# Nanobody design against a trigger factor domain-containing protein

The target is Trigger factor ribosome-binding bacterial domain-containing protein.

Target sequence, possibly one domain of the protein: MIDISFEINGRRVDPHRMQDALEGAVLQSVKEKITSKIRNIRDQKTGLPPKIRVKGTSIRNLSFDIEGSEEVIKLVKEKLK

Starting nanobody, numbered sequentially along the chain: QVQLVESGGGLVQAGGSLRLSCAASGSFLSLLDRGWYRQAPGKQREVVATSSSGGITKYADSVKGRFTISRDNDKNTVDLQMNNLKPEDTADYYCRAWLPVNPDFTLDYWGQGTQVTVSS

Structure prediction before any mutation:
């Protein structure tokens, strides 16, 4: 299972428990879209899936931090384009 | 989450009119930009008209003055009124809804398409 976490303004958020339900639904859709694009990517040496940290100041200004080997990061970046 | 269904396509004589409709259901519809795209056989899909979430409309040069995009927030529909149709307007027409999250990643959703054929 792909590990995807969210941080808004430096604080971890749970899309299902956000005060703004609209923002939560957007983040959940981001999670689902990322998962569908990269579900099969694994590190060839360890077999581990990538970790994705989605962070920003708002749902319209998010960046993705990808944790993994250089090979995994490159593959994830290509799939998410 | 977000589903789009097009309707209104069909066969029409050149000079005629058609109205396409795109019904949307799901979450965060108010944040989404909406648009109509088309693809003729053997050609790349191209933008026809867009309606931003902020209410700005834009049109491809080839359809300006003939096509009008309109948004109905109560029905969650985006319509494309097509007047003075030409044979070169023949294509599959697709409804799109999208939200740019960052420069390299866009949430987007597409309908299945509706065929428009304009005979001479």

Every structure and every effect on binding described here is a computer prediction, not a measurement.

## The binder's CDR loops

Trial 1: What happens when the starting nanobody takes L29S in CDR1 and S53Y in CDR2?

Prediction: Computed binding goes up sharply. Binder Ser53 only grazes target Arg60, whereas Tyr53 lies against it, as aromatic rings often do with arginine. Binder position 29 has no lasting contact before or after. In CDR3, Leu99 gains target Ile59 and Val101 gains target Phe64. Tyrosine is the likelier contributor, but neither change is tested alone. Both are carried forward into the parent sequence, the best design so far.

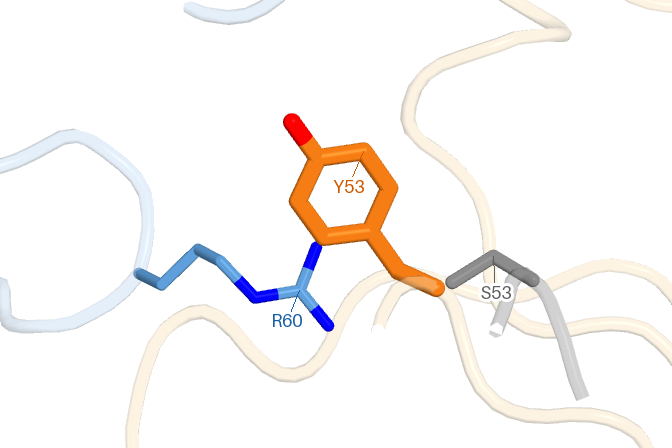
S53Y beside target Arg60, with the old side chain in gray, the new one in orange and the target in blue. Dashes in these pictures mark polar contacts in a single prediction; the text counts only contacts that most of the models share.

Trial 2: What does F28L do in CDR1?

Prediction: It scores below the parent sequence. Binder Phe28 covers Ala25, Val26 and Ser29 on a target helix. Leucine keeps Ala25 and Val26 but misses Ser29, and the CDR3 contacts with target Ile59 and Phe64 lapse. A broad ring probably covers this surface better than a smaller, branched side chain.

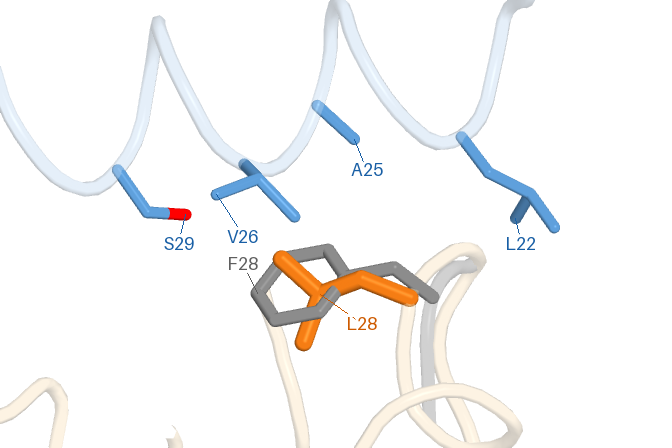
F28L with target Leu22, Ala25, Val26 and Ser29.

Trial 3: How does L107I, an exchange of isomers in CDR3, fare?

Prediction: Predicted affinity falls. Binder Leu107 rests on target Ser29, Val30 and Lys33, and isoleucine loses Lys33. Binder Leu99 also leaves target Val26 and Ile59, and gains such as a hydrogen bond from binder Tyr109 to target Ser29 do not compensate. Branching closer to the backbone seems to fit this helix less well.

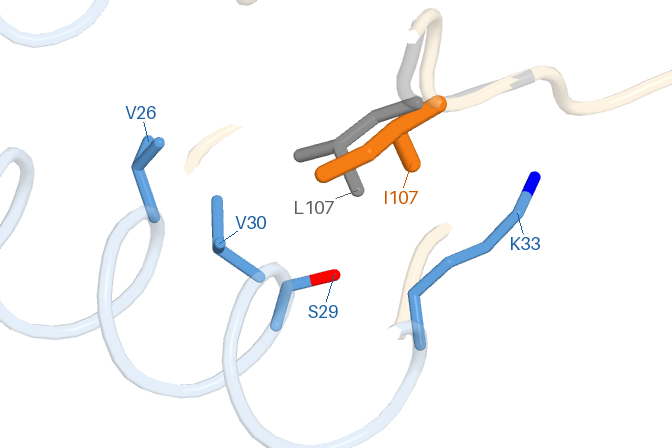
L107I with target Val26, Ser29, Val30 and Lys33.

## CDR3 and the surface around target Lys33

Trial 4: What follows from pairing V101P with F105M in CDR3?

Prediction: The pair is disfavored by the calculation. Binder Val101 contacts target Leu62 and Phe64 and shares a backbone hydrogen bond with Leu62. Proline, which has no backbone NH, gives these up and touches target Asn61. Binder Phe105 spans target Lys33, Ile34, Phe64 and Leu80, while methionine retains only Phe64 and Leu80. Either change could account for the decline.

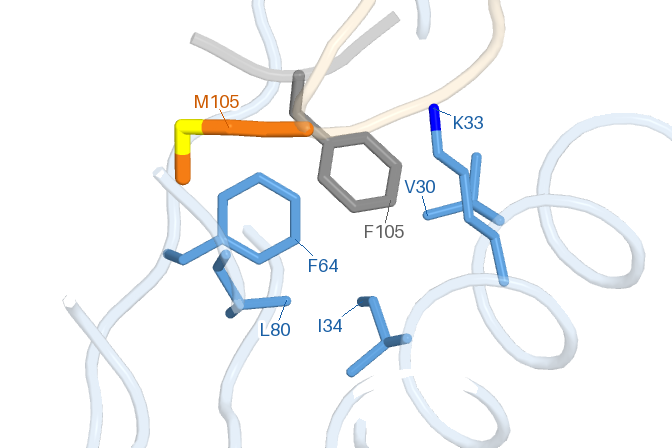
F105M with target Val30, Lys33, Ile34, Phe64 and Leu80.

Trial 5: What is the effect of F105V alone?

Prediction: Computed binding goes down steeply. Valine still meets target Phe64 and Leu80 but falls short of Lys33 and Ile34. Binder Val101 also loses its backbone bond to target Leu62. This suggests that position 105 needs enough reach to bridge the target's helix and strand.

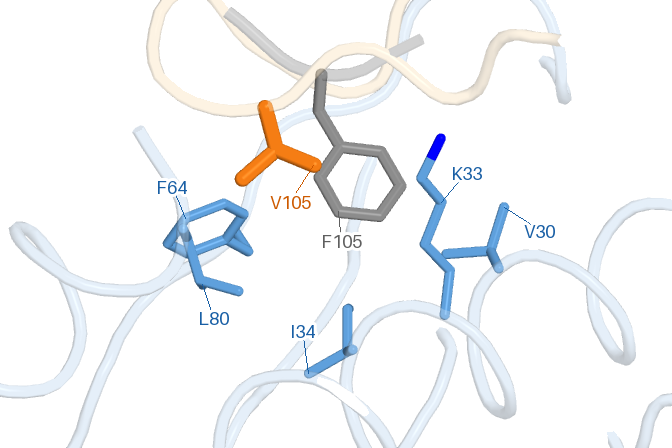
F105V with target Val30, Lys33, Ile34, Phe64 and Leu80.

Trial 6: How does the design respond to Y109R at the end of CDR3?

Prediction: It scores far below the parent sequence. Binder Tyr109 only brushes target Ser29, yet with arginine the nanobody cannot be placed reliably. So faint a contact does not explain the result. Repulsion from target Lys33 or lost support for the loop is possible, but both are conjecture.

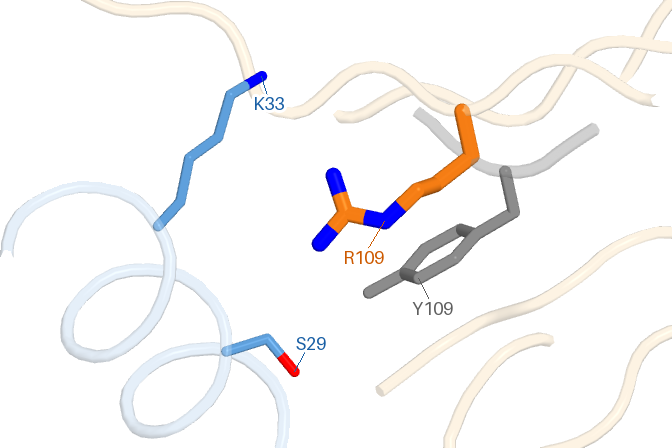
Y109R with target Ser29 and Lys33.

## CDR1 and CDR3 across helix and strand

Trial 7: What comes of S27F in CDR1 together with V101L in CDR3?

Prediction: Predicted affinity falls a long way. In the parent sequence, Ser27 skims target Leu22 and Ala25, while Val101 sits against target Leu62 and Phe64. Both replacements add bulk, and the modelled complex becomes too uncertain to read. Crowding at either site could be responsible.

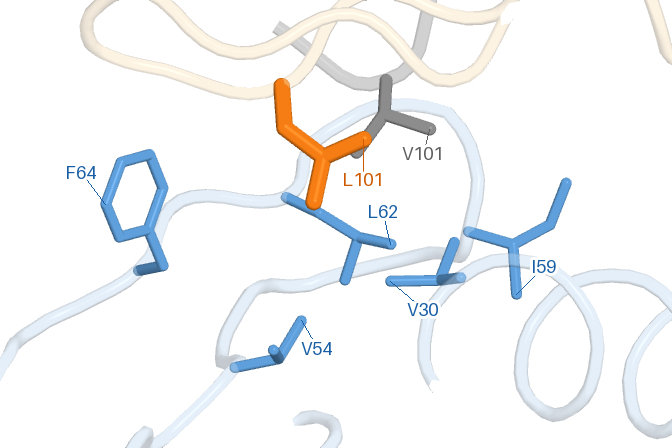
V101L with target Val30, Val54, Ile59, Leu62 and Phe64.

Trial 8: What if CDR1 carries both S27H and F28L?

Prediction: Computed binding goes down. Binder His27 makes only glancing contact with target Leu22. Binder Leu28 again misses target Ser29, and Val101 again separates from target Phe64. The result resembles F28L alone, so losing the phenylalanine may be explanation enough.

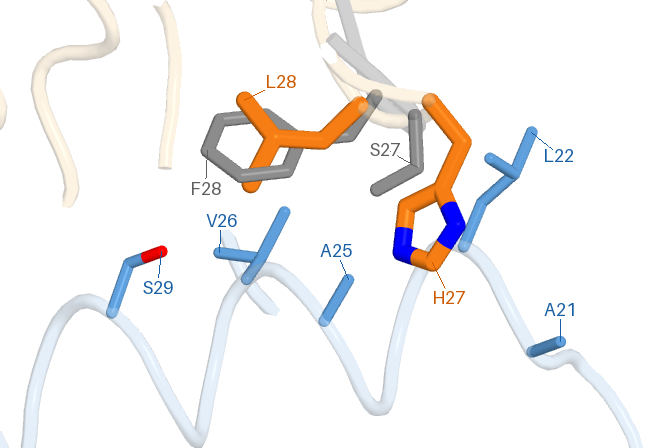
F28L and S27H with target Ala21, Leu22, Ala25, Val26 and Ser29.

Trial 9: How does F28R combine with V101L?

Prediction: The calculation strongly disfavors the combination, and no dependable arrangement emerges. Arginine puts a charge where binder Phe28 covers target Ala25 and Val26, plausibly a poor match for nonpolar side chains. However, V101L also appears in the large drop of trial 7, so the blame cannot be assigned to arginine alone.

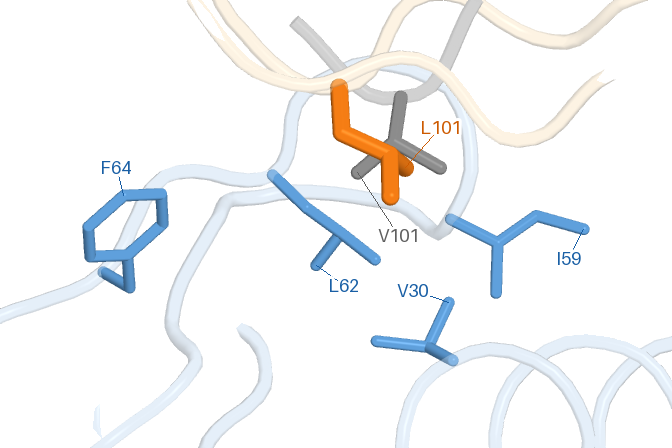
V101L with target Val30, Ile59, Leu62 and Phe64.

Trial 10: What does the larger ring of F105W do in CDR3?

Prediction: Predicted affinity falls sharply. Tryptophan keeps the partners of phenylalanine and adds target Val30. Meanwhile binder Leu107 loses that same Val30, binder Leu99 loses target Val26, and the backbone hydrogen bond to target Lys33 passes from binder Thr106 to Asp108. The ring appears to make room at its neighbors' expense, so extra contact at one residue need not help the whole interface.

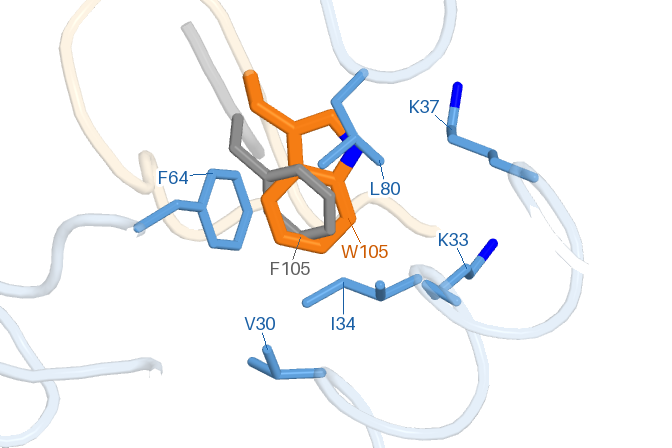
F105W with target Val30, Lys33, Ile34, Lys37, Phe64 and Leu80.

Trial 11: Where does V101N leave the design?

Prediction: It scores far below the parent sequence. The binder's position becomes uncertain, leaving no trustworthy new contacts. Asparagine is close to valine in size but polar, and probably a poor partner for target Leu62 and Phe64. This single change shows that position 101 matters to the prediction by itself.

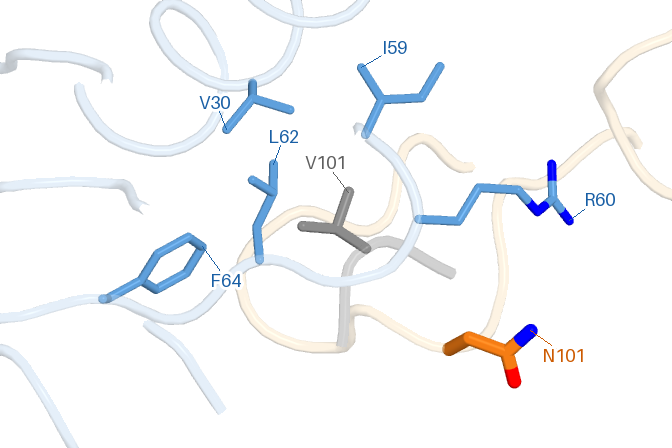
V101N, laid onto the parent sequence's pose, with target Val30, Ile59, Arg60, Leu62 and Phe64.

## The rim and center of the interface

Trial 12: What results from D33S in CDR1 and D104R in CDR3?

Prediction: Computed binding is about unchanged. Binder Asp33 forms a salt bridge with target Arg60, which serine gives up. Binder position 104 hardly reaches target Leu80 and Lys81 with either charge. The salt bridge may be worth little, as is common for exposed ones, or the changes may offset each other. Neither is kept.

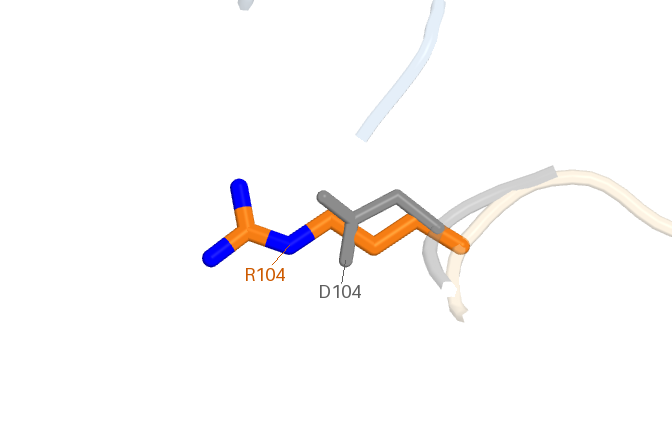
D104R, with no target residue near enough to be drawn.

Trial 13: How is F105D in CDR3 received?

Prediction: It is heavily disfavored by the calculation, which finds no convincing placement for the binder. Target Lys33 and Lys37 might seem to invite an acid, but binder Phe105 also lies against target Ile34, Phe64 and Leu80. A short, charged side chain would probably leave that hydrophobic patch uncovered and be costly to bury.

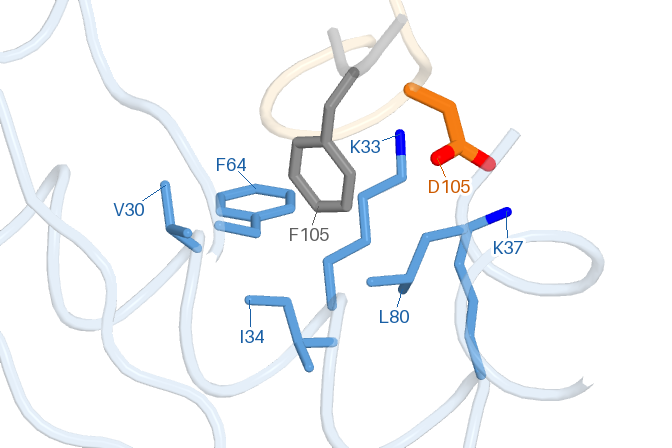
F105D, laid onto the parent sequence's pose, with target Val30, Lys33, Ile34, Lys37, Phe64 and Leu80.

Trial 14: What happens with I56R in CDR2?

Prediction: It scores about level with the parent sequence. Neither isoleucine nor arginine engages the target consistently, although binder Phe105 picks up target Lys37. The charge is presumably tolerated because it lies outside the interface. The change is not carried forward.

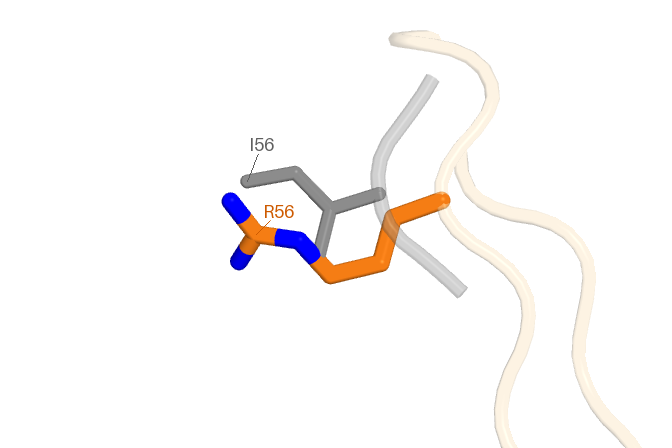
I56R, with no target residue close enough to show.

## The target helix around Ala25 and Val26

Trial 15: What do S27V in CDR1 and L99A in CDR3 do together?

Prediction: Computed binding goes down by a wide margin. Binder Leu99 lies against target Val26, Ile59 and Arg60, whereas Ser27 is peripheral. The variant's structure is too doubtful to assign contacts. Shortening leucine to alanine could leave a gap, but a cost from Val27 cannot be excluded.

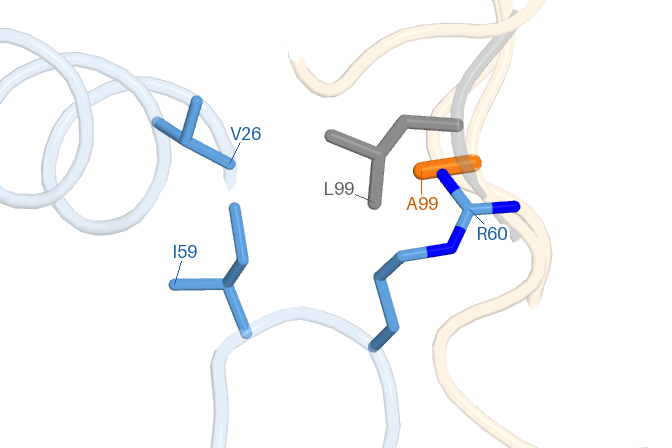
L99A with target Val26, Ile59 and Arg60.

Trial 16: How does S27D fare by itself?

Prediction: Predicted affinity holds roughly steady. Binder Asp27 settles against target Leu22, and binder Leu31 gains target Glu23, Val26 and Ile59. In exchange, binder Leu99 leaves Val26 and Ile59, and Val101 loses its backbone bond to target Leu62. Gains and losses seem to balance, and the parent sequence keeps Ser27.

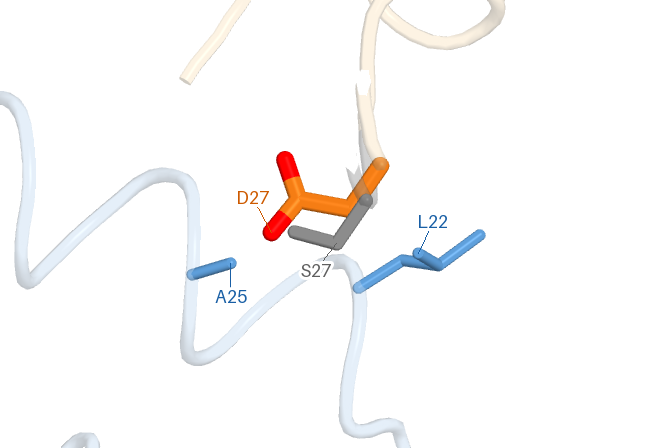
S27D with target Leu22 and Ala25.

Trial 17: What is the outcome of F28Y in CDR1 with L107I in CDR3?

Prediction: The pair scores below the parent sequence. Binder Tyr28 covers target Leu22, Ala25 and Val26 and hydrogen-bonds to target Ser29, while Ile107 once more misses target Lys33. Since L107I is disfavored alone, it may explain this result, leaving the value of tyrosine unresolved.

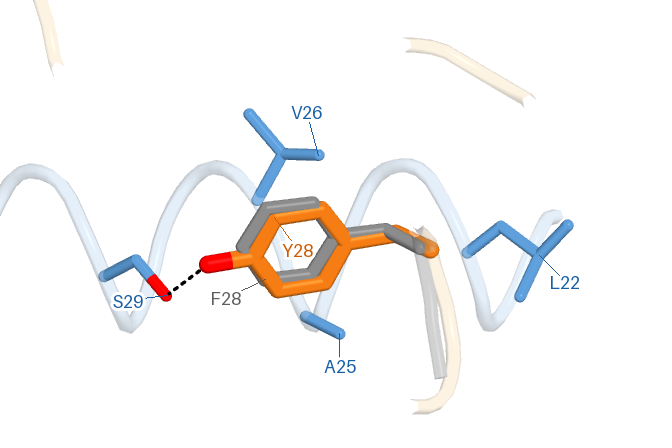
F28Y with target Leu22, Ala25, Val26 and Ser29.

## CDR3 at the edge of the target strand

Trial 18: What follows when CDR3 takes N102W and L107F?

Prediction: Predicted affinity falls greatly. Binder Asn102 hydrogen-bonds to the backbone of target Leu62, whereas tryptophan lodges against target Val30, Ile34 and Phe64. The nanobody shifts: Phe107 occupies target Leu22, Ala25, Val26 and Ser29, and binder Phe28 moves off that surface to target Asp20. The added bulk seems to push the loops out of register, though the share of each change is unknown.

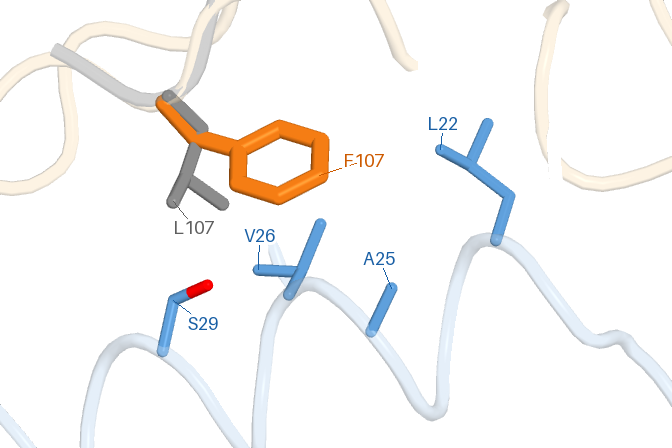
L107F, with the old binder laid onto the new pose, beside target Leu22, Ala25, Val26 and Ser29.

Trial 19: What does N102E do in CDR3?

Prediction: Computed binding goes up. Where asparagine bonds to the backbone of target Leu62, Glu102 pairs its own backbone with those of target Leu62 and Phe64 and rests against Ser63. Binder Val101 gives up its bond to Leu62, while binder Leu31 takes over target Val26 and Ile59 from Leu99 and adds Glu23. No salt bridge appears for the glutamate, so the benefit probably comes from better alignment along the strand. The change is kept.

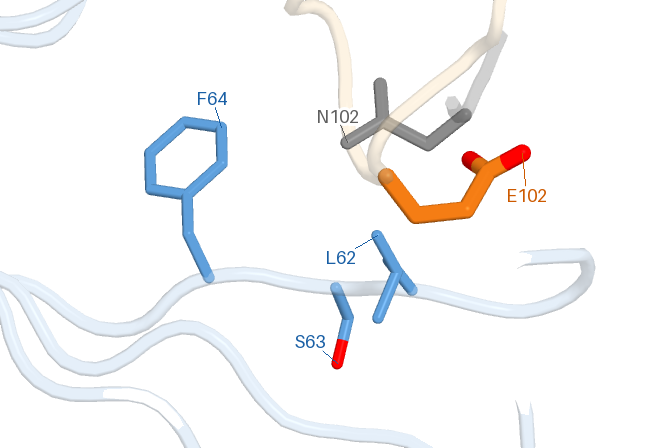
N102E with target Leu62, Ser63 and Phe64.

## The interface as a whole

The best design carries L29S, S53Y and N102E. It scores far above the starting nanobody, and its interface is predicted with confidence.

Final sequence: QVQLVESGGGLVQAGGSLRLSCAASGSFSSLLDRGWYRQAPGKQREVVATSSYGGITKYADSVKGRFTISRDNDKNTVDLQMNNLKPEDTADYYCRAWLPVEPDFTLDYWGQGTQVTVSS

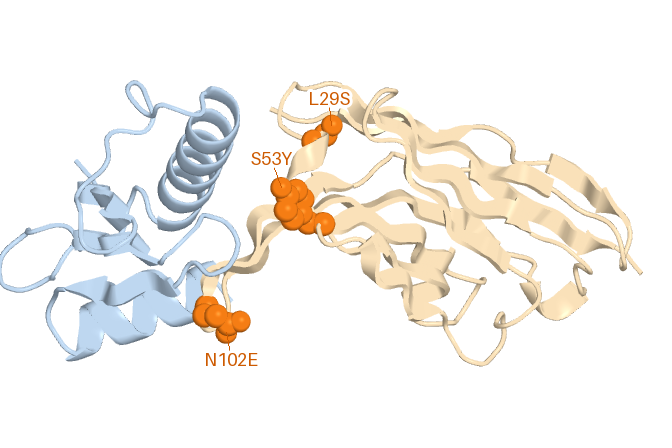
The whole final complex, with the target in pale blue, the binder in pale orange and the side chains that differ from the start as orange spheres.

What does this target want from a binder?

The predictions favor closely fitted hydrophobic side chains. Binder position 105 does best as phenylalanine, spanning target Lys33, Ile34, Lys37, Phe64 and Leu80. Binder Val101 suits target Leu62 and Phe64. Along the target helix from Leu22 to Lys33, the calculation prefers phenylalanine to leucine at binder position 28 and leucine to isoleucine at 107, with binder Leu31 adding further nonpolar cover.

Beside this core, the predictions favor Glu102, whose backbone pairs with the target strand. Target Arg60 is met by binder Tyr53, Leu99 and Asp33, although none of these is tested separately. Binder positions 27 and 56, and apparently 104, accept a new charge with little computed effect.

The changes to avoid, according to the calculation, are a smaller, larger or charged residue at binder position 105, polar asparagine at 101, and bulky aromatics at 102 and 107 together. Variants containing V101L, V101P, F28R or L99A also score lower, though always alongside another change. The predictions also favor keeping Tyr109 over arginine, despite how little it touches the target.